Nanobody design against Exosporium protein C

The target is Exosporium protein C from Bacillales: MSNISKIIKSSGILNNFNFQAFLVDVEVANLDPDDDRKALVKIFSWNNNIPTLLPVLSFNGPNLTEGNGGAITIKESTTCSFVAFTTGVFAYEVRVTLFNTSENVVVTSQGIELSGNNVVGQTVLDKDFKTVDLD

The starting nanobody, numbered sequentially rather than by an antibody scheme, is: QVQLQESGGGLVQPGGSLRLSCAASGLTDGINIMSWYRQAPGKERELVATTEHYIGFTQYADSVKGRFTISRDNAKNTVSLQMNSLKPEDTAVYYCNLWRYDSAGRETYWGQGTQVTVSS

Predicted structure:
Amino acid sequence: MSNISKIIKSSGILNNFNFQAFLVDVEVANLDPDDDRKALVKIFSWNNNIPTLLPVLSFNGPNLTEGNGGAITIKESTTCSFVAFTTGVFAYEVRVTLFNTSENVVVTSQGIELSGNNVVGQTVLDKDFKTVDLD
Amino acid sequence: QVQLQESGGGLVQPGGSLRLSCAASGLTDGINIMSWYRQAPGKERELVATTEHYIGFTQYADSVKGRFTISRDNAKNTVSLQMNSLKPEDTAVYYCNLWRYDSAGRETYWGQGTQVTVSS
Repeated sequence: MSNISKIIKSSGILNNFNFQAFLVDVEVANLDPDDDRKALVKIFSWNNNIPTLLPVLSFNGPNLTEGNGGAITIKESTTCSFVAFTTGVFAYEVRVTLFNTSENVVVTSQGIELSGNNVVGQTVLDKDFKTVDLD
Repeated sequence: QVQLQESGGGLVQPGGSLRLSCAASGLTDGINIMSWYRQAPGKERELVATTEHYIGFTQYADSVKGRFTISRDNAKNTVSLQMNSLKPEDTAVYYCNLWRYDSAGRETYWGQGTQVTVSS
């Protein structure tokens, strides 16, 4: 296994028809049994075809980290959740940066309506994220 | 365990005002979104107003904009709905709703409902 400085994965741009999703939940699971992983989650509005960074809240165990947070260390065999509000957002993109290695890390994204239910058609499975080179 | 206690419903004449309150207990750290819904006889439950304090979000149903104001007292974990210029069509059971999200998952809680009746 080689160490990679970072890998950037994009969900692509998802349309939020009728503003149905109230927020988007990104789960970054570290399935590695031994080693920590490090992730940075950015969520962009693409209203008017222009990317604007949304505030992201993260849950690392019982702790809530607010703001446009930095990278989060995810302990072995755990997950972290990352959430952004999509109210007034016509279209959005999830970008996940994995530092050093992406081995045994699985990412999913889910749009959530105000009722707390999943929005049909706004699920992005790990296999559907595209690795991109932005730097 | 999370519990919601609603109060403030009652009978009022058209043009009058009422203030509903919903107190939440048992809250832990996490995202807590508090809303008022209403259900009139024979109709589906509908969102009236919602508030979330991290980003300052509020939302109102079109039918109540300019007449109703949602507010939140974070120290008391209480959300209130000030209802002014009440109309007979505002008659319904009003429900407090709490949507919470934390590291353990997503949960939705409902109050028992409080009746608002707007009639002469």

Every structure and effect described here comes from computational prediction, not from experiment.

Binder E52 and I55 in CDR2 both rest on target F85, while R106 in CDR3 lies against target I112 and hydrogen bonds to N118. What does E52F+I55S+R106H do?

Prediction: Computed binding goes down. The mutant cannot be placed on the target with confidence, so its contacts are unknown and no single change can be blamed. The starting design remains the parent sequence.

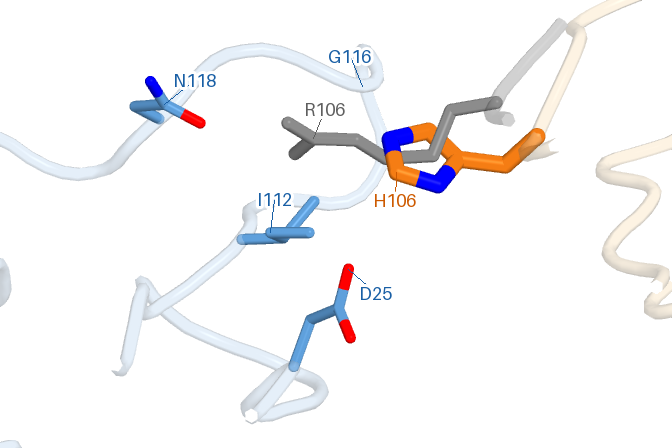
R106H near target I112 and N118, with the old side chain gray, the new one orange and target residues blue. In every panel, a dashed line is a polar contact in that particular model; the discussion ignores those that don't recur across predictions.

In CDR2, binder Y54 touches target L57, L64 and E66, I55 touches F85, and F57 touches F22 and T87. How does Y54S+I55V+F57Y compare?

Prediction: It underperforms in silico, with no reliable pose. Two side chains shrink and the third gains a hydroxyl, which may leave the loop a poorer match for a largely nonpolar surface.

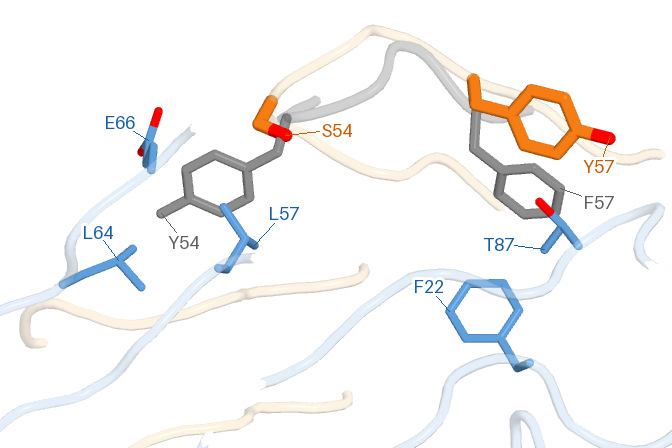
F57Y and Y54S near target F22, L57, L64 and T87, with the mutant overlaid on the parent's pose.

What about F57L alone, which replaces the binder ring lying on target F22 and T87?

Prediction: This change is predicted to weaken binding. The leucine makes no consistent contact, and binder Y54 loses target E66. Being hydrophobic is apparently not enough here, and the reach and flat face of the ring probably matter.

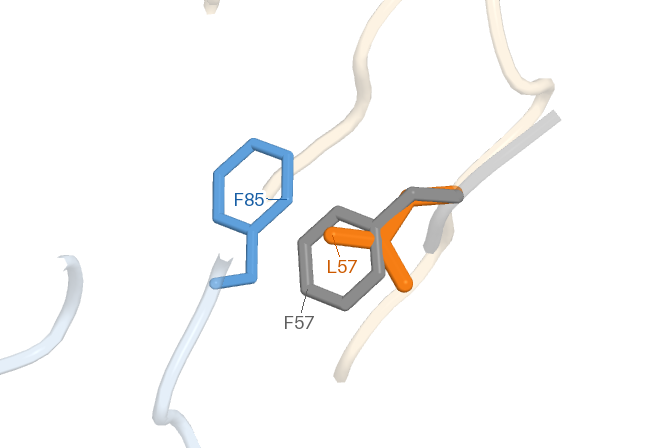
F57L and target F85, with the parent overlaid on the mutant's pose.

Binder Y101 in CDR3 hydrogen bonds to target D25 and E27 and packs against D25, F59 and V83. What follows from Y54D+Y101F+R106G, which also alters the binder's contacts with target L57 and I112?

Prediction: Computed binding falls sharply, and no trustworthy pose emerges. A new charge beside target leucines or the loss of the arginine side chain could be costly, but the three effects cannot be separated.

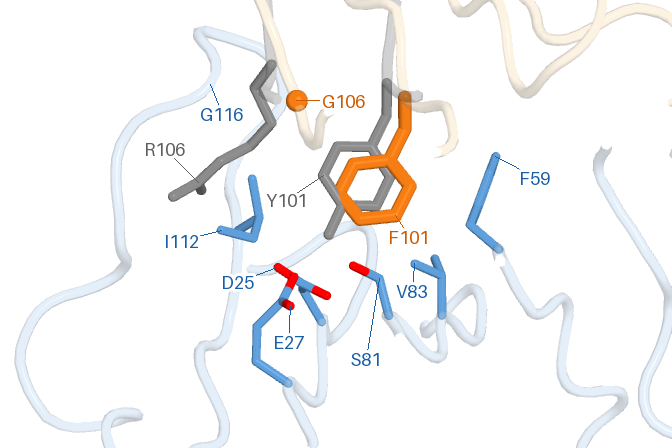
Y101F and R106G among target D25, E27, F59, V83 and I112.

Binder T50 in CDR2 sits against target L114. What is the effect of T50F?

Prediction: Computed binding is essentially unchanged, and the parent sequence stays. The ring keeps L114 and reaches target F22 and T87, but binder F57 loses F22, among other shifts. The new ring may largely duplicate its neighbor's work.

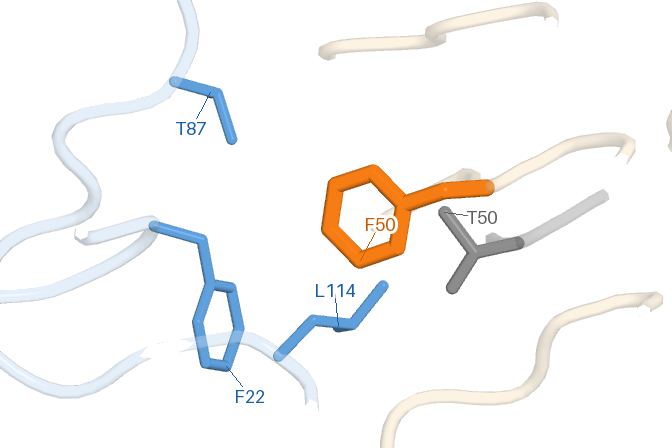
T50F beside target F22, T87 and L114.

Binder R106 contacts target I112 and N118. How does R106H fare on its own?

Prediction: It underperforms by a wide margin in silico and yields no dependable pose. Histidine is shorter and usually uncharged, so it probably cannot both lie along I112 and reach the target loop to hydrogen bond. Why the earlier triple mutant containing it suffers less is unexplained.

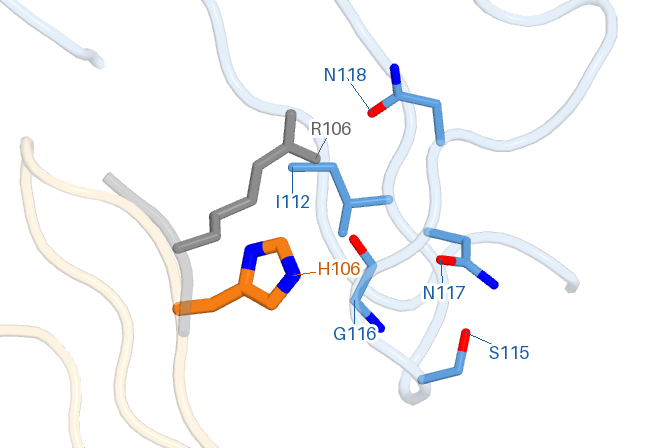
R106H near target I112, G116 and N118.

Binder Y101 hydrogen bonds to target D25 and E27 while lying on F59 and V83. What happens with Y101F alone?

Prediction: The change is predicted to strengthen binding, and this mutant becomes the parent sequence. Both hydrogen bonds disappear, but the ring keeps target D25, F59 and V83 and adds S81 and I112. The hydroxyl's bonds may not have repaid the cost of shedding water, and without it the ring seems to settle better.

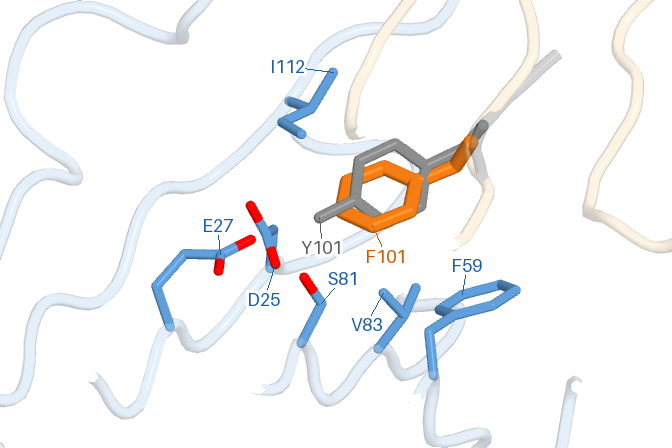
Y101F among target D25, E27, F59, S81, V83 and I112.

In this parent sequence, binder W99 in CDR3 covers target L23, I112, L114, S115 and G116 and hydrogen bonds to the L114 backbone. What does W99L do?

Prediction: Computed binding drops. Leucine retains only L114 and G116, and new contacts elsewhere do not compensate. It likely lacks the breadth to span this patch, and its side chain cannot donate a hydrogen bond.

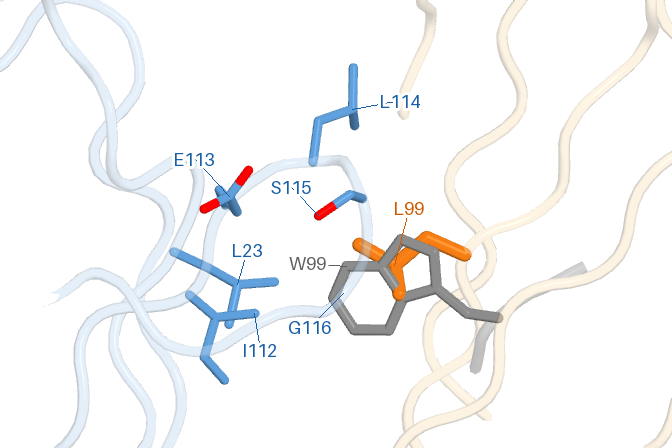
W99L near target L23, I112, L114, S115 and G116.

Binder D102 in CDR3 only grazes target F59. What comes of D102W?

Prediction: It is predicted to weaken binding greatly. The tryptophan merely brushes target S81, and the binder shifts. Binder R106 gains a salt bridge to target D25, but binder I31, I33 and T50 lose target F85, F22 and L114, respectively. The bulk seems to disturb the fit without finding a pocket.

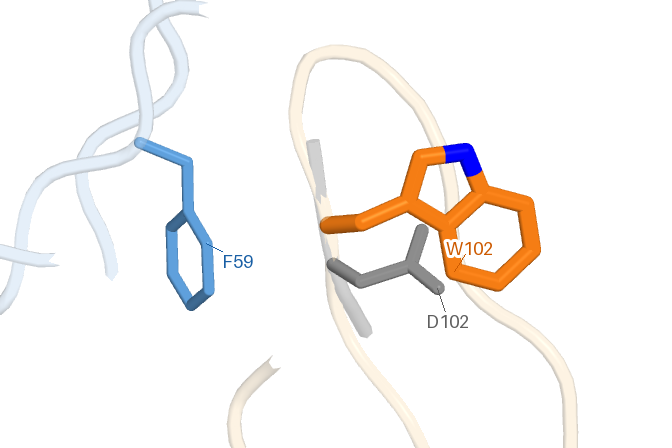
D102W beside target F59.

Binder Y54 now touches target L57 and F85 and hydrogen bonds to E66, and I55 touches F22 and F85. In CDR3, binder S103 meets target P62 and hydrogen bonds to the G61 backbone. How does Y54H+I55V+S103F perform?

Prediction: It falls far below the parent sequence in silico. The histidine touches only target L57 and L64, the valine only F85, and the phenylalanine only P62. Binder W99 also loses its hydrogen bond, so several losses may add up.

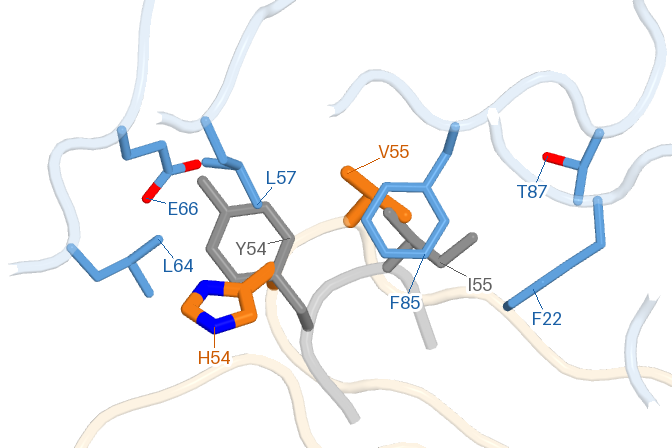
Y54H and I55V near target F22, L57, L64, E66 and F85.

Binder I31 in CDR1 nestles among target L57, F59, V83 and F85. What is expected of I31F?

Prediction: Computed binding declines. The ring trades target L57 for L23, while binder Y54 loses target F85 and binder F57 loses L114. The site probably suits a compact branched side chain, with a ring nudging CDR2 out of place.

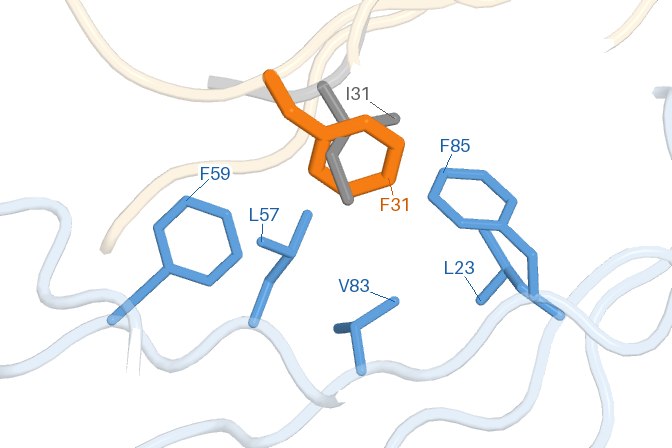
I31F among target L23, L57, F59, V83 and F85.

Binder I33 in CDR1 touches target F22. In CDR2, binder F57 touches target F22, T87 and L114, and binder Q59 barely reaches L114. What does I33R+F57T+Q59I do?

Prediction: The mutant is predicted to weaken binding severely, and its placement is uncertain. Putting a charge against target F22 while removing a ring from the same patch is a plausible cause.

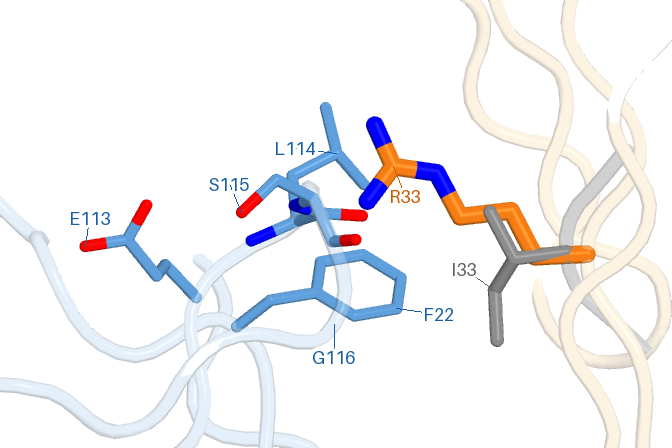
I33R near target F22 and L114, with the mutant overlaid on the parent's pose.

F57V+D102R+R106T replaces that same binder ring, the aspartate at the edge of target F59, and the arginine that now hydrogen bonds to both N118 and the G116 backbone. How does it compare?

Prediction: It underperforms in silico. The valine touches target F85 and T87 but misses F22 and L114, the new arginine only skims F59, and the threonine hardly reaches G116. Shorter side chains at binder 57 and 106 may both contribute.

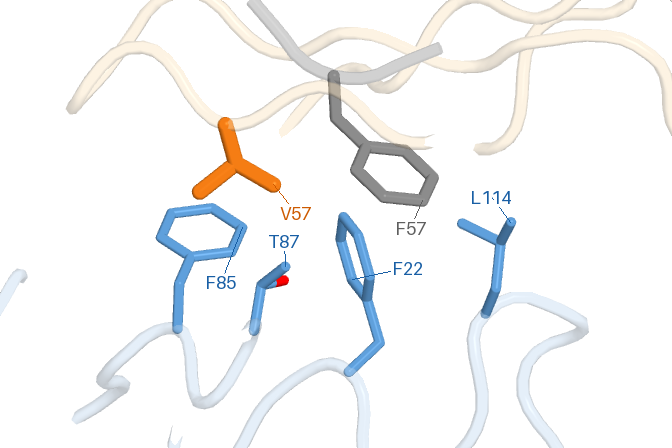
F57V near target F22, F85, T87 and L114.

In CDR3, binder R100 has no stable contact, F101 touches target D25, F59, S81, V83 and I112, and D102 grazes F59. What results from R100Y+F101W+D102T?

Prediction: Computed binding goes down steeply. The tryptophan gains target L23 but loses S81 and I112, while the other two positions still offer little contact. The larger ring may fit poorly, though it is not tested alone.

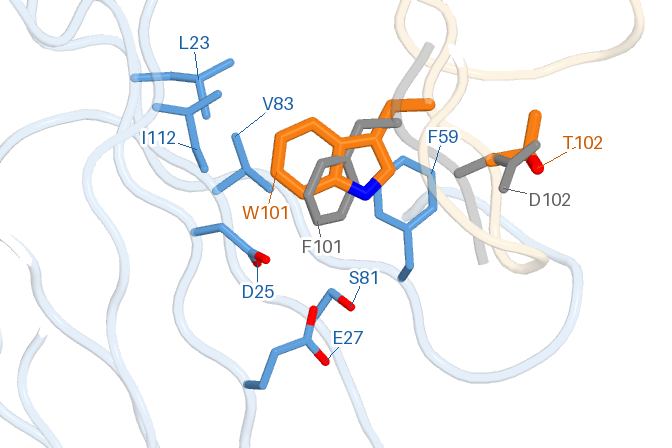
F101W and D102T near target L23, D25, F59, V83 and I112.

I33F+D102E+R106K alters the binder residues that meet target F22, the edge of F59, and I112, G116 and N118, respectively. What is the outcome?

Prediction: This combination is predicted to weaken binding. The phenylalanine leaves target F22 for L23 and F85, and the glutamate brushes P62. Lysine keeps both hydrogen bonds but loses I112, suggesting that the lost packing on F22 or I112 matters.

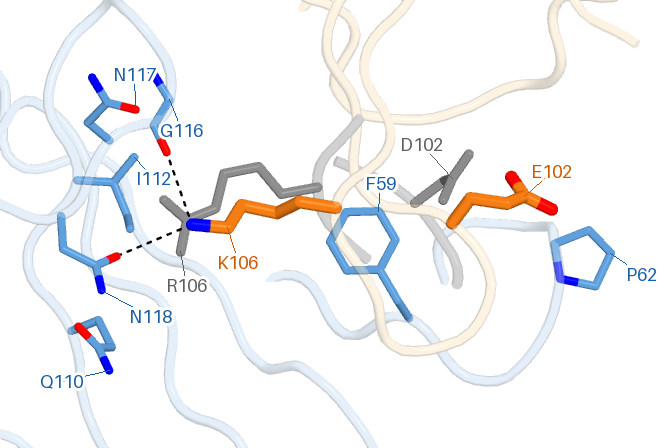
R106K and D102E near target F59, P62, I112, G116 and N118.

Binder Y54 contacts target L57, E66 and F85, T58 in CDR2 makes no lasting contact, and D102 grazes F59. How does Y54I+T58I+D102T fare?

Prediction: It outperforms in silico and becomes the parent sequence. Binder I54 touches only target F85, I58 stays out of contact, and T102 still grazes F59, which binder S103 now packs against. The contacts do not readily explain the gain. Better loop shape or one less negative charge near target D25 and E27 could help, but no change is isolated.

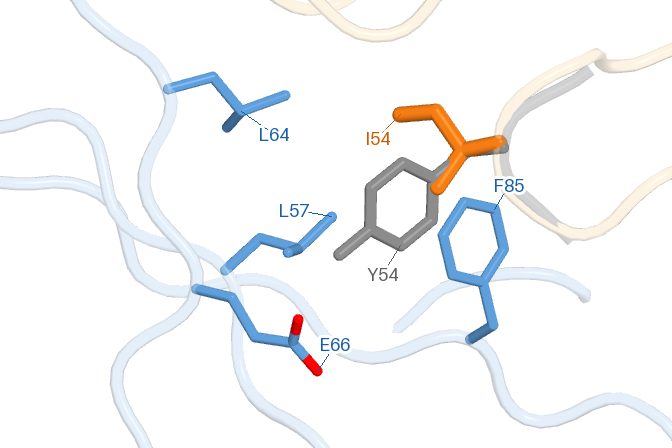
Y54I near target L57, L64, E66 and F85.

Binder I33 and F57 share target F22, and W99 spans L23, I112 and the L114 to G116 loop. What does I33A+F57Y+W99F do?

Prediction: Computed binding is much lower. Alanine still touches target F22, but the tyrosine leaves F22 and L114 and rests on T87 and G88. Binder F99 gains F22 while losing L114, S115 and the hydrogen bond. A looser hold around L114 is a possible reason.

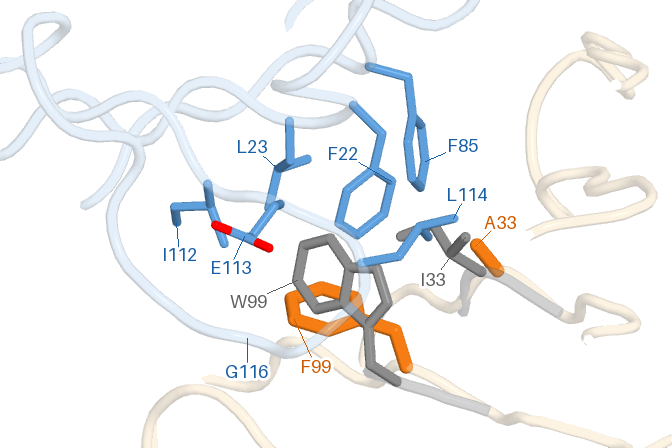
W99F and I33A near target F22, L23, I112 and L114, with the parent overlaid on the mutant's pose.

The best design overall carries Y54I+T58I+Y101F+D102T. It far outperforms the starting nanobody in silico, although its modelled interface is only moderately confident. Its sequence is: QVQLQESGGGLVQPGGSLRLSCAASGLTDGINIMSWYRQAPGKERELVATTEHIIGFIQYADSVKGRFTISRDNAKNTVSLQMNSLKPEDTAVYYCNLWRFTSAGRETYWGQGTQVTVSS

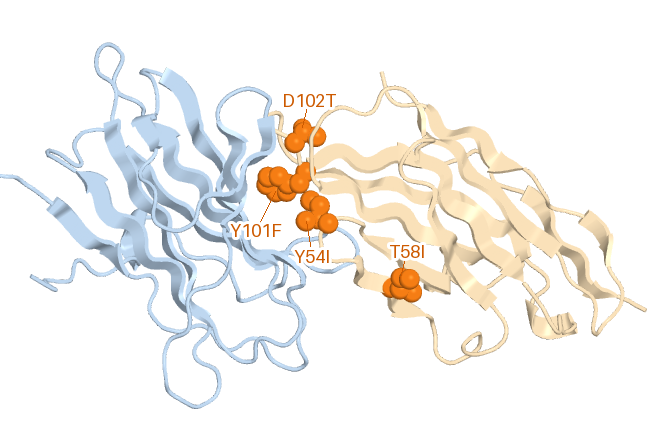
The final complex, with the target pale blue, the binder pale orange and side chains that differ from the start as orange spheres.

The predictions favor a binder that covers this target's exposed hydrophobic strands with closely fitted side chains. Binder 31 suits a branched aliphatic residue against target L57, V83 and F85, and binder 101 suits phenylalanine against F59, V83 and I112. Isoleucines at binder 33, 54 and 55 cover target F22 and F85, though none is tested alone. Binder 57 favors phenylalanine across F22, T87 and L114.

At the target's L114 to N118 loop, the predictions favor side chains that both pack and donate hydrogen bonds: tryptophan at binder 99 and arginine at 106. They argue against shrinking binder 57, 99 or 106, and against adding bulky rings at 31 or 102. Hydrogen bonds to target D25, E27 and E66 appear dispensable, and extra contacts alone do not ensure better computed binding.